# Nanobody variants against a bacterial dephospho-CoA kinase

The target was a bacterial dephospho-CoA kinase, the enzyme that catalyzes the last step of coenzyme A biosynthesis. The site on it was a largely helical surface with an adjoining loop, and it presented both charged and nonpolar side chains.

Target sequence: MNPTPDDAARIELAPYAIAWPARFKAEHILLRRAFAGAGVVIEHVGSTAVPGLAAKPIVDILLGAPELALIEARIPALEALGYTYVAKHEAVLPERRFFAKPAARPRSVHLHAVVYGSPFWKNHLAFRDALRAHPALAQEYHRLKLDLAARFGEDRERYTEAKAPFIERVLRAIGASSI

Starting nanobody (VHH, 126 residues): QVQLVESGGGLVQAGGSLRLSCAASGRKSTKYVMGWYRQAPGKQRELVAAIYLSPITTYGDFVKGRFTISRGNAKNTVYLQMNSLSVEDTAVYYCAARVGYYPLFFAFRPESYQYWGQGTQVTVSS

A model of the two together, with the target as the first chain:
């Protein structure tokens, strides 16, 4: 099913909320149970993981497993927790398994499950850590997101595409590989 | 199955210009994110320029305003205008394409692209 430009397409940034780390902690407990014995590492990433940074109110979670098969074996457990497995981007991003919660819109959690230590894992943490460590950089990103929301707030694809040059510049500046 | 047809490479004197073009064969309704990468002997493939499904572009740091990527009227054709070329720009230049929007940071790593051209040699002489 292709997304429509309806209610799901409008981008609205919310002020930073301490409810976002609290939501991550709640999901972390559930995810640790669902992946018991699998040796996973679970991190809060994305803008909701950067104190003071306005964001879409969607908590991004990064889960690193030893291999993708362990993630795939847990799909039924994730679905029992209210996640929906979303496979549509796997042709261009085969290293990630993606889930969204709740099944009904609007979504409040995005789960990115990857191999621990992979480029996906390292780059998402590196970007988060750069914004946490550099308030001026986080403020620059905030201003960019406000401008993009005003210009492309009804087109999620354009909004997300337009953030990519900034993110890639940050990753190059901190030496996180051009790959 | 998608084929990328490249043209425009060749020999040029330092300070000169070249214009590379690349067309992706396939269904006209399919939109591709497209880019140019280069590889000099003994070096890793590196981003030169990429263009998103919207008119957003990005460039490798070494470009420094000298190159411009653009889309042609046919939506799956891209051009790379290369000005003020120097000997350091000597490399094989590859066109790359992928289907659809890439949702996260890795939009321009070589592994994110499904399709690659054969490459075209650009040689800049002093």
């Amino acid at each position: 099913m292709n997304p429509t430009p309806d209610d799901a397409a409008r981008i609205e940034l919310a002020p930073y909320a301490i409810a976002w780390p609290a939501r991550f902690k709640a999901e972390h407990i559930l995810l640790r149970r669902a992946f018991a014995g699998a040796g996973v590492v679970i991190e809060h990433v994305g803008s909701t993981a950067v104190p003071g940074l306005a964001a879409k109110p969607i908590v991004d979670i990064l889960l690193g497993a030893p291999e993708l098969a362990l993630i795939e074996a847990r799909i039924p457990a994730l679905e029992a927790l209210g996640y929906t497995y979303v496979a549509k981007h796997e042709a261009v991003l085969p290293e990630r398994r993606f889930f969204a919660k709740p099944a009904a819109r609007p979504r409040s959690v995005h789960l990115h499950a990857v191999v621990y230590g992979s480029p996906f894992w390292k780059n998402h943490l590196a970007f988060r850590d750069a914004l946490r460590a550099h308030p001026a950089l986080a403020q620059e990103y905030h201003r960019l997101k406000l401008d993009l929301a005003a210009r492309f707030g009804e087109d999620r694809e354009r909004y997300t595409e337009a953030k990519a040059p900034f993110i890639e510049r940050v990753l190059r500046a901190i030496g996180a590989s051009s790959i | 199955q998608v084929q990328l047809v490249e043209s425009g490479g060749g020999l040029v004197q330092a300070g000169g210009s070249l214009r590379l073009s690349c067309a992706a064969s396939g269904r006209k309704s399919t939109k591709y994110v497209m880019g140019w990468y280069r590889q000099a002997p003994g070096k890793q493939r590196e981003l030169v320029a990429a263009i998103y499904l919207s008119p957003i572009t990005t460039y490798g740091d070494f470009v420094k305003g000298r190159f411009t990527i653009s889309r042609g009227n046919a939506k799956n054709t891209v051009y790379l205008q290369m000005n003020s070329l120097s000997v350091e720009d000597t490399a094989v230049y590859y066109c790359a394409a992928r289907v659809g929007y890439y949702p996260l940071f890795f939009a321009f790593r070589p592994e994110s692209y499904q399709y690659w051209g054969q490459g075209t040699q650009v040689t800049v002489s002093s």

Residues are numbered sequentially along each chain, with no antibody numbering scheme; CDR2 and CDR3 are the nanobody's second and third hypervariable loops. Every structure and outcome here reflects how a structure prediction model saw the interface, and none was measured in a laboratory. Each trial was made from, and compared with, the baseline, meaning the best design at that point. The first baseline was the starting nanobody, which could not be placed reliably on the target.

## 1. Y102M/F105Y/P110V

The CDR3 mutations Y102M/F105Y/P110V underperformed the baseline in silico. They replaced one aromatic ring with a flexible thioether, added a hydroxyl to another and removed a backbone-constraining proline. Neither design had a dependable pose, so contacts could not explain the difference.

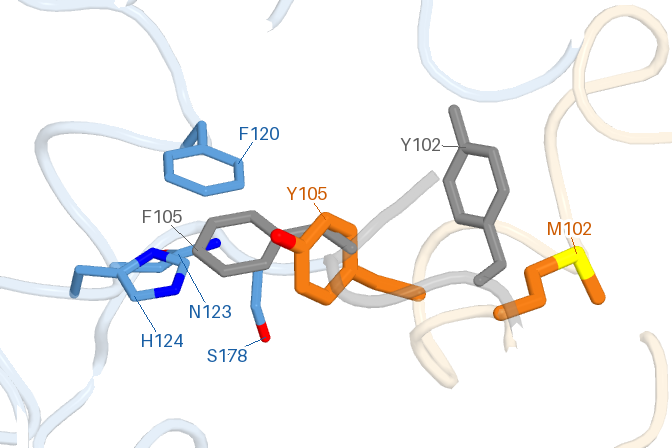
F105Y and Y102M near target Phe120, Asn123 and His124, with the old binder laid onto the new pose (old side chains gray, new ones orange, target residues blue). Dashes in these pictures mark polar contacts in a single prediction; the discussion ignores those that don't recur across predictions.

## 2. Y52T/F106R/F108I

Y52T/F106R/F108I also underperformed in silico. The binder lost one aromatic ring in CDR2 and two in CDR3, and gained a positive charge. Its placement remained uncertain, leaving the cause unresolved, and the starting design stayed as the baseline.

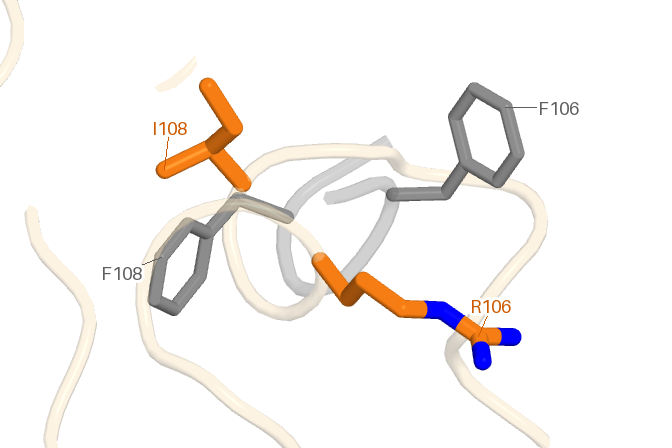
F106R and F108I, with the old binder laid onto the new pose and no target residue near enough to draw.

## 3. L53I/Y102R/L104P

With L53I/Y102R/L104P, the nanobody outperformed the baseline in silico, and all three mutations were carried forward. A defined pose emerged. In CDR2, the backbone of Ile53 hydrogen-bonded to target Glu161. In CDR3, Arg102 lay against target His89 and Val92, and Pro104 against target Phe120 and His124. Proline and β-branched isoleucine both restrict backbone motion, which may have helped settle the loops, but the gain could not be assigned to one mutation.

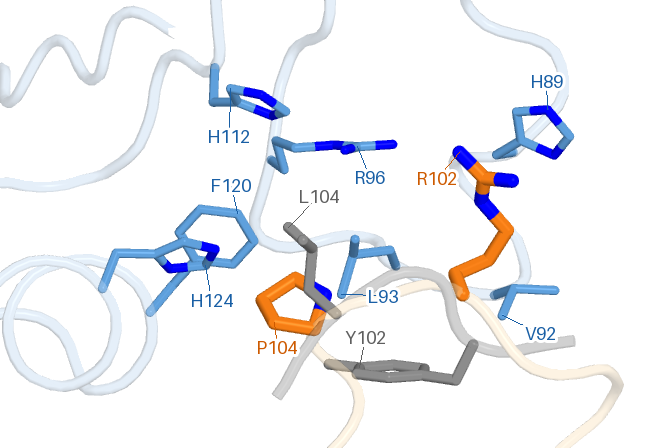
L104P and Y102R with target His89, Val92, Phe120 and His124.

## 4. I56R/R102Y/P104L

I56R/R102Y/P104L underperformed by a wide margin in silico. In the baseline, binder Ile56 had rested on target Ala162, a small nonpolar partner for a hydrocarbon side chain. The variant put a long, charged residue there, returned positions 102 and 104 to their starting identities and lost the defined pose. The effects of these changes could not be separated.

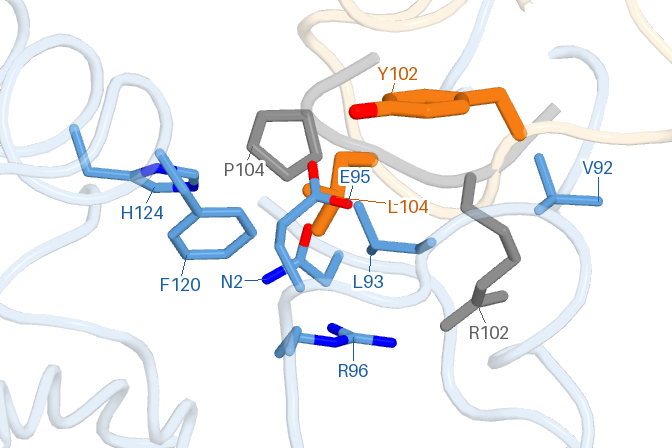
P104L and R102Y with target Val92, Leu93, Phe120 and His124.

## 5. I56R/P103E

The pair I56R/P103E strongly underperformed the baseline in silico. Binder Ile56 and Pro103 had contacted target Ala162 and Thr160, respectively, and with both replaced by charged residues the binder had no reliable placement. Arg56 was common to this trial and the previous one, which cast suspicion on it, although it was never tested alone.

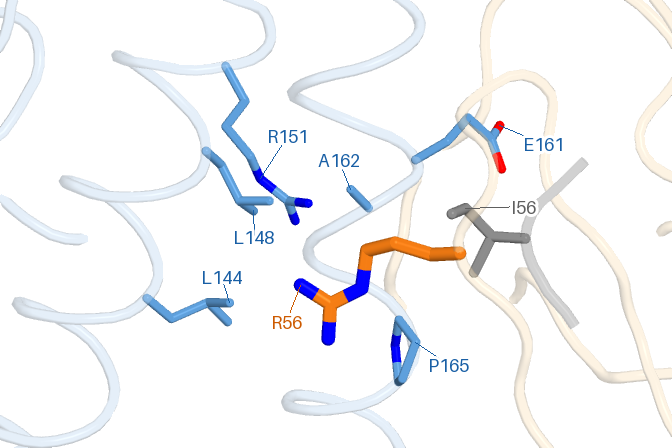
I56R with target Glu161, Ala162 and Pro165.

## 6. P103E/P104L

P103E/P104L underperformed in silico. The binder's two adjacent prolines had met target Thr160 (Pro103) and target Phe120 and His124 (Pro104). Without them the pose became uncertain, possibly because this version of CDR3 depended on their rigidity. The trial 3 design remained the baseline.

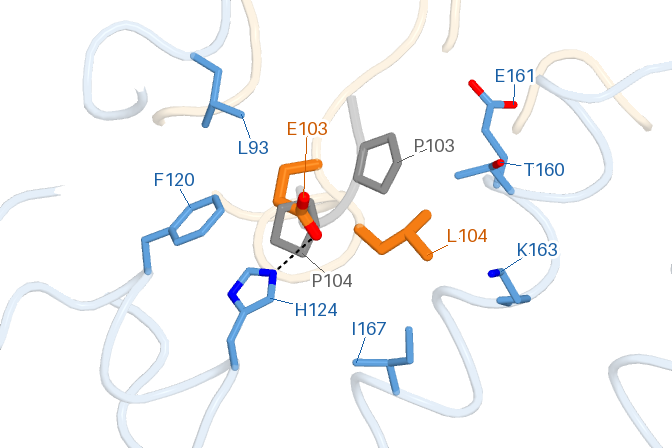
P103E and P104L with target Phe120, His124, Thr160 and Lys163.

## 7. R102Y/R109D

R102Y/R109D far outperformed the baseline in silico, and the variant took its place. Binder Tyr102 kept the contact with target Val92 and exchanged His89 for Leu93, setting its ring against two aliphatic loop residues. Binder Arg109 had lain along target Ser177 and Ile179, whereas Asp109 hydrogen-bonded to target Ser178. The pose also moved, bringing binder Ile53 and Ser54 against target Glu157, and binder Ile56 against target Arg158.

Better nonpolar packing, the new hydrogen bond and the reduced positive charge of CDR3 were all plausible contributors. R102Y had also been part of trial 4, so that loss had been a poor guide to this one mutation.

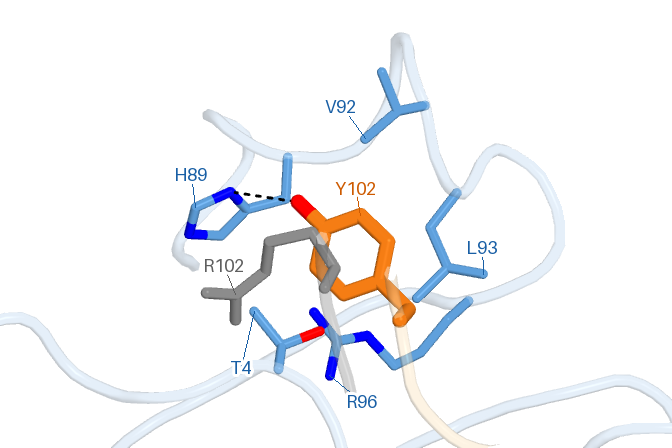
R102Y with target His89, Val92, Leu93 and Arg96.

## 8. Y52R/F108G

A variant carrying Y52R/F108G severely underperformed the new baseline in silico. Binder Tyr52 had contacted target Glu161 and Ala164. Binder Phe108 had lain across target Glu168 and Arg172, with a backbone hydrogen bond to the glutamate. The variant had no trustworthy pose. Aromatic rings can pack on the methylene groups of long charged side chains, and the loss of such packing may have contributed.

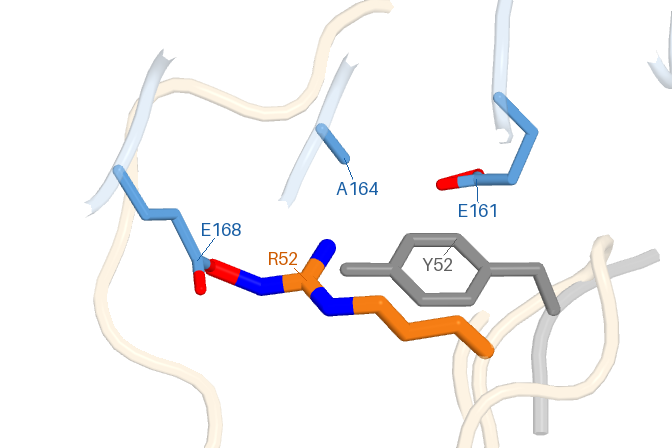
Y52R with target Glu161, Ala164 and Glu168.

## 9. P103T/F108Q

P103T/F108Q greatly underperformed in silico. Binder Pro103 had only grazed target His124, and Thr103 was just as marginal against target Leu93. Binder Gln108 still reached target Glu168 and Arg172 but lacked the backbone hydrogen bond. The shifted pose added contacts, including a hydrogen bond from binder Tyr52 to target Glu168, but separated binder Ser54, Ile56 and Tyr101 from target Glu157, Arg158 and Glu161, respectively. The gains apparently did not offset these losses and that of the ring.

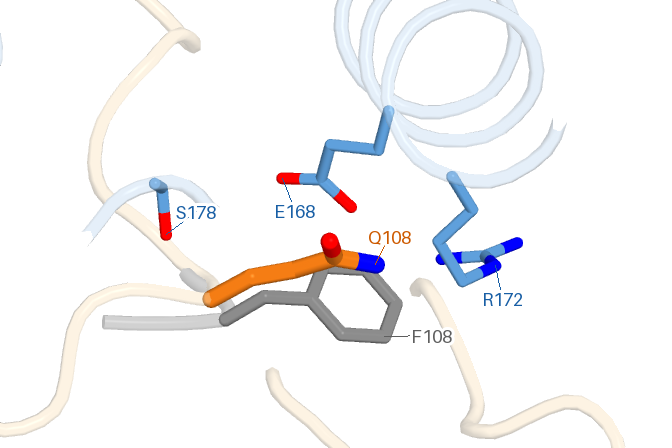
F108Q with target Glu168, Arg172 and Ser178, the old binder laid onto the new pose.

## 10. Y52K/S54D

The CDR2 mutations Y52K/S54D underperformed heavily in silico. Binder Ser54 had touched target Glu157 and Arg158 and hydrogen-bonded to target Glu161 through both backbone and side chain. The variant could not be positioned with confidence. An aspartate cannot donate serine's side-chain hydrogen bond and might be repelled by the two glutamates, although the simultaneous loss of the binder's Tyr52 ring could also have mattered.

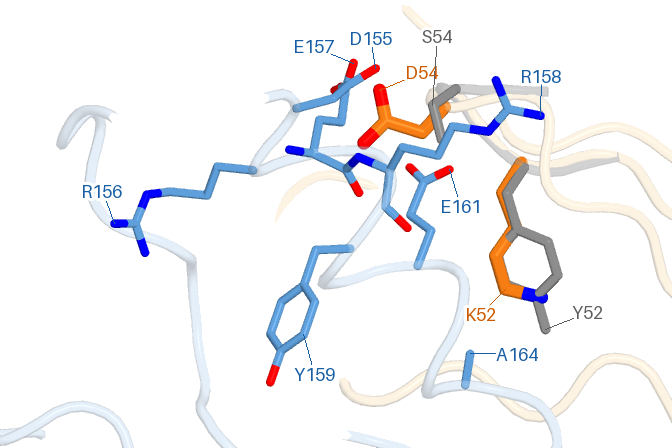
Y52K and S54D with target Glu157, Arg158, Glu161 and Ala164, the variant laid onto the earlier design's pose.

## 11. P103Y/F108W

P103Y/F108W gave a design that underperformed the baseline by a large margin in silico. Binder Tyr103 packed against target His124 and Ile167, reaching further than the proline had. Binder Trp108 stayed on target Glu168 and Arg172, without the backbone hydrogen bond. As the pose changed, binder Tyr52 gained a hydrogen bond to target Glu168, while binder Ile53, Ile56 and Phe106 left target Glu157, Arg158 and Ser178, respectively. The larger rings may have gained local packing at the expense of the overall fit.

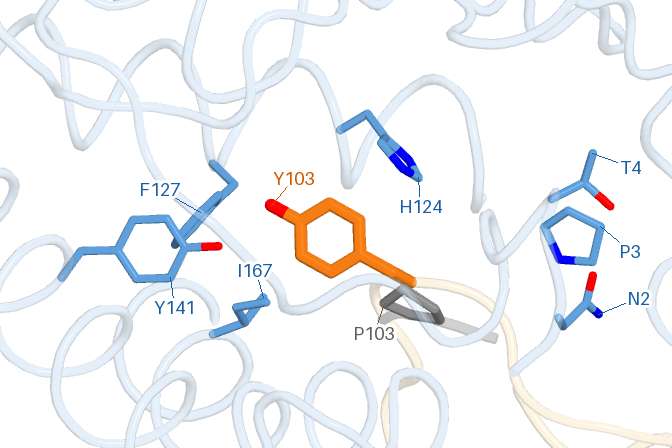
P103Y with target His124, Phe127, Tyr141 and Ile167.

## 12. Y102W/F105N

In silico, Y102W/F105N sharply underperformed the baseline. Binder Tyr102 had sat on target Val92 and Leu93, while binder Phe105 had merely brushed target Glu168. No reliable pose remained. The bulkier indole may have fitted the target loop poorly, or Phe105 may have supported the shape of CDR3 despite its scant contact.

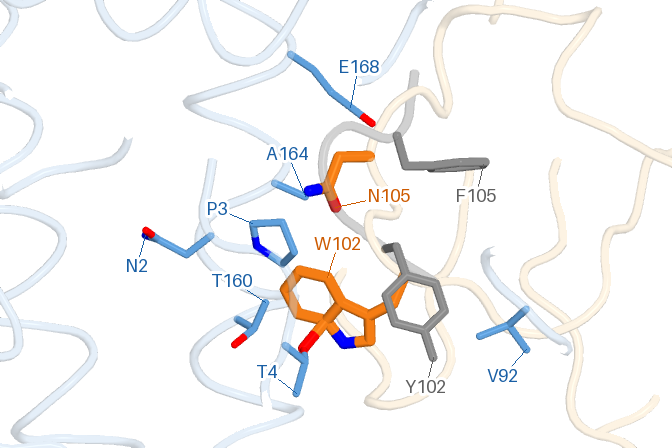
Y102W and F105N with target Val92, Thr160, Ala164 and Glu168.

## 13. S54N/Y102F/A107K

The triple mutant S54N/Y102F/A107K strongly underperformed in silico. It replaced the binder serine that bonded to target Glu161, removed the hydroxyl of binder Tyr102 and put a long cation in place of binder Ala107, whose backbone had hydrogen-bonded to target Glu168. The resulting pose was too uncertain to show which change was responsible.

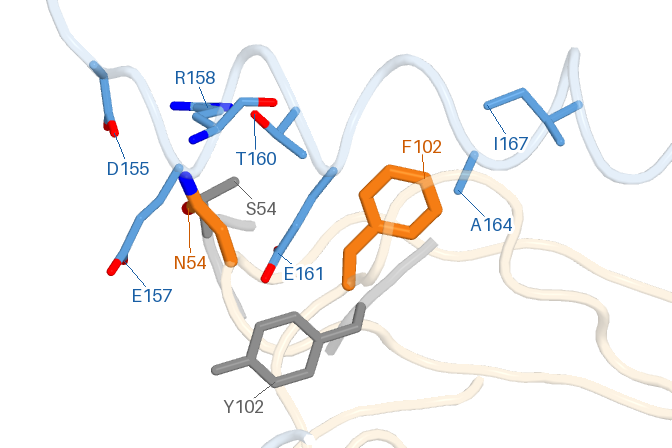
S54N and Y102F with target Glu157, Arg158, Thr160 and Glu161.

## 14. I56A/E111A

Shortening two side chains with I56A/E111A made the design underperform severely in silico. Binder Ile56 had spanned target Arg158, Glu161 and Ala162, whereas Ala56 met only target Pro165. Binder Glu111 had contacted target Ile179, and Ala111 found no steady partner. In the altered pose, binder Ile53 and Ser54 moved off target Glu157 and onto target Glu161 and Ala162. Either larger side chain may have helped hold the binder in position.

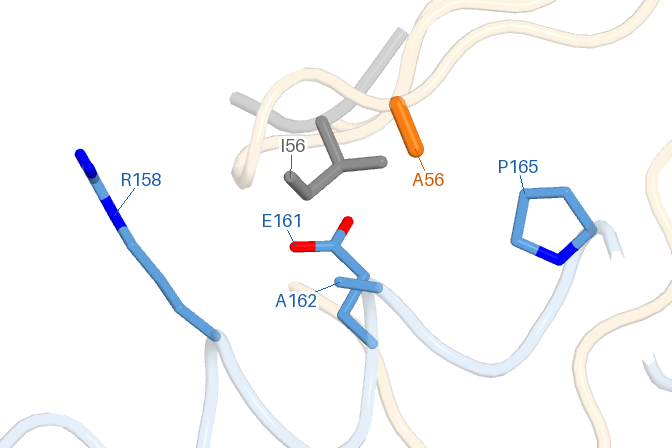
I56A with target Arg158, Glu161, Ala162 and Pro165.

## 15. F106Y/S112Q

F106Y/S112Q underperformed the baseline in silico. Binder Phe106 had been surrounded by target Asn123, Glu168, Leu171, Arg172 and Ala176 through Ser178; Tyr106 retained only Leu171 and Arg172. Binder Ser112 had scarcely reached target Ser178, while Gln112 contacted target Pro119 and hydrogen-bonded to target Asn123. The pose shifted, and among other changes binder Pro104 left target Leu171. The new polar contact seemed insufficient to repay the lost packing.

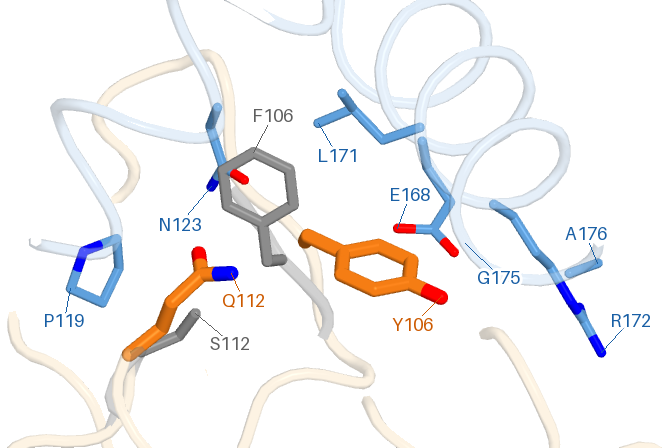
F106Y and S112Q with target Pro119, Asn123, Leu171 and Arg172, the old binder laid onto the new pose.

## 16. Y52H/F108Y/D109Y

With Y52H/F108Y/D109Y, the binder greatly underperformed in silico. Its positions 52 and 108 stayed aromatic but became more polar, and a bulky ring replaced the aspartate that had hydrogen-bonded to target Ser178. The pose was no longer well defined, so contacts could not apportion the loss. The trial 7 design remained the baseline.

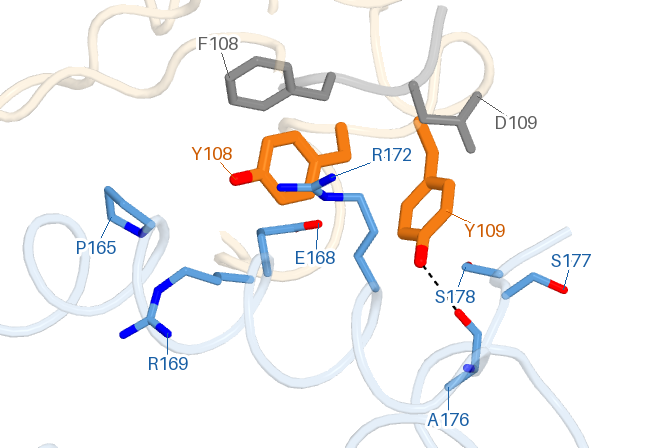
F108Y and D109Y with target Glu168, Arg172, Ser177 and Ser178.

## 17. P103E/P104L

P103E/P104L outperformed the baseline in silico, and both mutations were kept. Where binder Pro103 had only grazed target His124, Glu103 lay against target Thr160 and formed a salt bridge with target Lys163. Binder Pro104 had contacted target Asn123 and Leu171. Leu104 instead nestled among target Asn123, His124, Phe127 and Ile167, and its backbone hydrogen-bonded to that asparagine. The pose adjusted so that binder Tyr52 and Thr58 hydrogen-bonded to target Glu168, while binder Ser54 left target Glu157 and Arg158, and binder Phe106 left target Asn123.

A complementary charge and fuller nonpolar packing offered a likely explanation. The same pair had underperformed in trial 6, on a baseline lacking only R102Y/R109D, so its predicted benefit depended on the rest of CDR3.

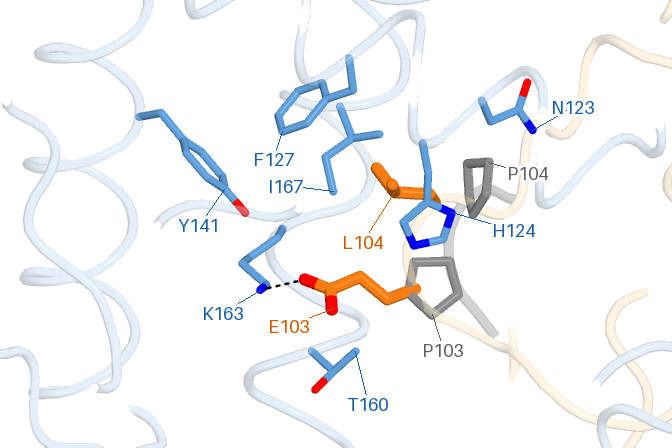
P103E and P104L with target Asn123, His124, Phe127, Thr160, Lys163 and Ile167.

## 18. R98K/Y102S/Q114H

R98K/Y102S/Q114H underperformed the updated baseline by a wide margin in silico. All three binder positions had faced the target loop. Arg98 had hydrogen-bonded to the backbone of target Val92 and formed a salt bridge with target Glu95, Tyr102 had contacted target Leu93 and Phe120, and Gln114 had lightly touched target Pro94 and Glu95. The variant lacked a dependable pose. Lysine keeps arginine's charge without its hydrogen-bonding geometry, and serine has no ring, so the binder may have lost its hold on this loop.

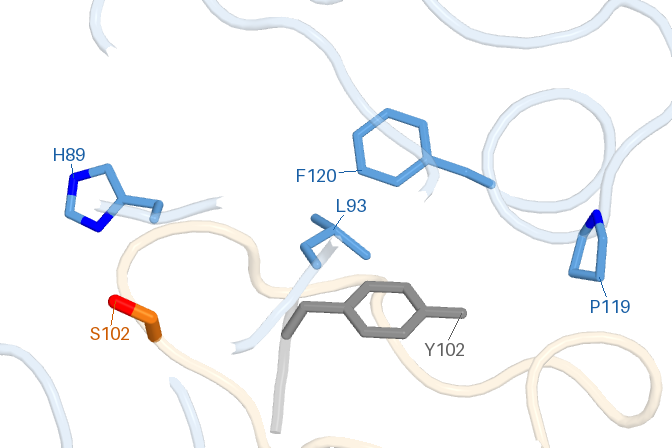
Y102S with target His89, Leu93, Pro119 and Phe120, the variant laid onto the earlier design's pose.

## Final design

The trial 17 design was the best overall. It far outperformed the starting nanobody in silico and had a confidently predicted interface. Because positions 102 and 104 had returned to their original residues, it differed from the start only by L53I/P103E/R109D.

Final sequence: QVQLVESGGGLVQAGGSLRLSCAASGRKSTKYVMGWYRQAPGKQRELVAAIYISPITTYGDFVKGRFTISRGNAKNTVYLQMNSLSVEDTAVYYCAARVGYYELFFAFDPESYQYWGQGTQVTVSS

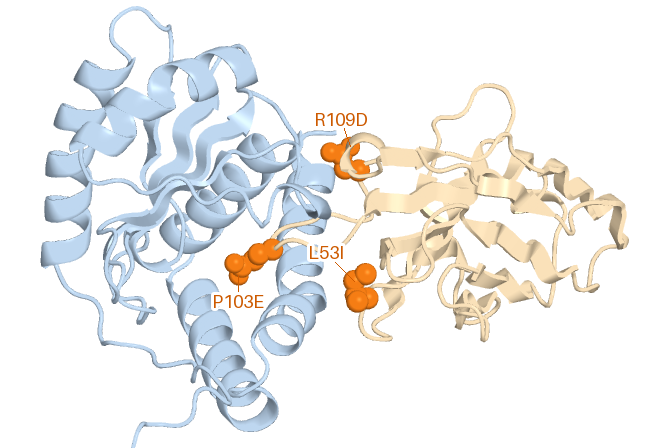
The final complex, with the target pale blue, the binder pale orange and side chains that differ from the start as orange spheres.

## What the target wants from a binder

The predictions favored a CDR3 that laid nonpolar side chains across the site: tyrosine at 102 on target Leu93 and Phe120, leucine at 104 among target His124, Phe127 and Ile167, and phenylalanines at 106 and 108 over target Glu168 and Arg172, the first also reaching Leu171. Complementary charges surrounded this packing. Binder Arg98, Glu103, Glu111 and framework Asp61 paired with target Glu95, Lys163, Lys122 and Arg172, respectively. Binder Asp109 arrived with a large gain, although it was not among the final contacts.

In CDR2, the predictions favored neutral hydrogen-bonding groups facing two target glutamates. The backbone of binder Ile53 and the small Ser54 engaged target Glu161, with binder Ile56 packed alongside, while binder Tyr52 and Thr58 bonded to target Glu168.

The predictions disfavored every variant that replaced binder Tyr52, Ser54, Ile56, Phe106 or Phe108, even where one aromatic ring was exchanged for another. These mutations always came in groups, so they mark positions to treat cautiously without establishing individual effects. Context also mattered: glutamate and leucine at binder positions 103 and 104 were favored over two prolines only once Tyr102 and Asp109 were in place.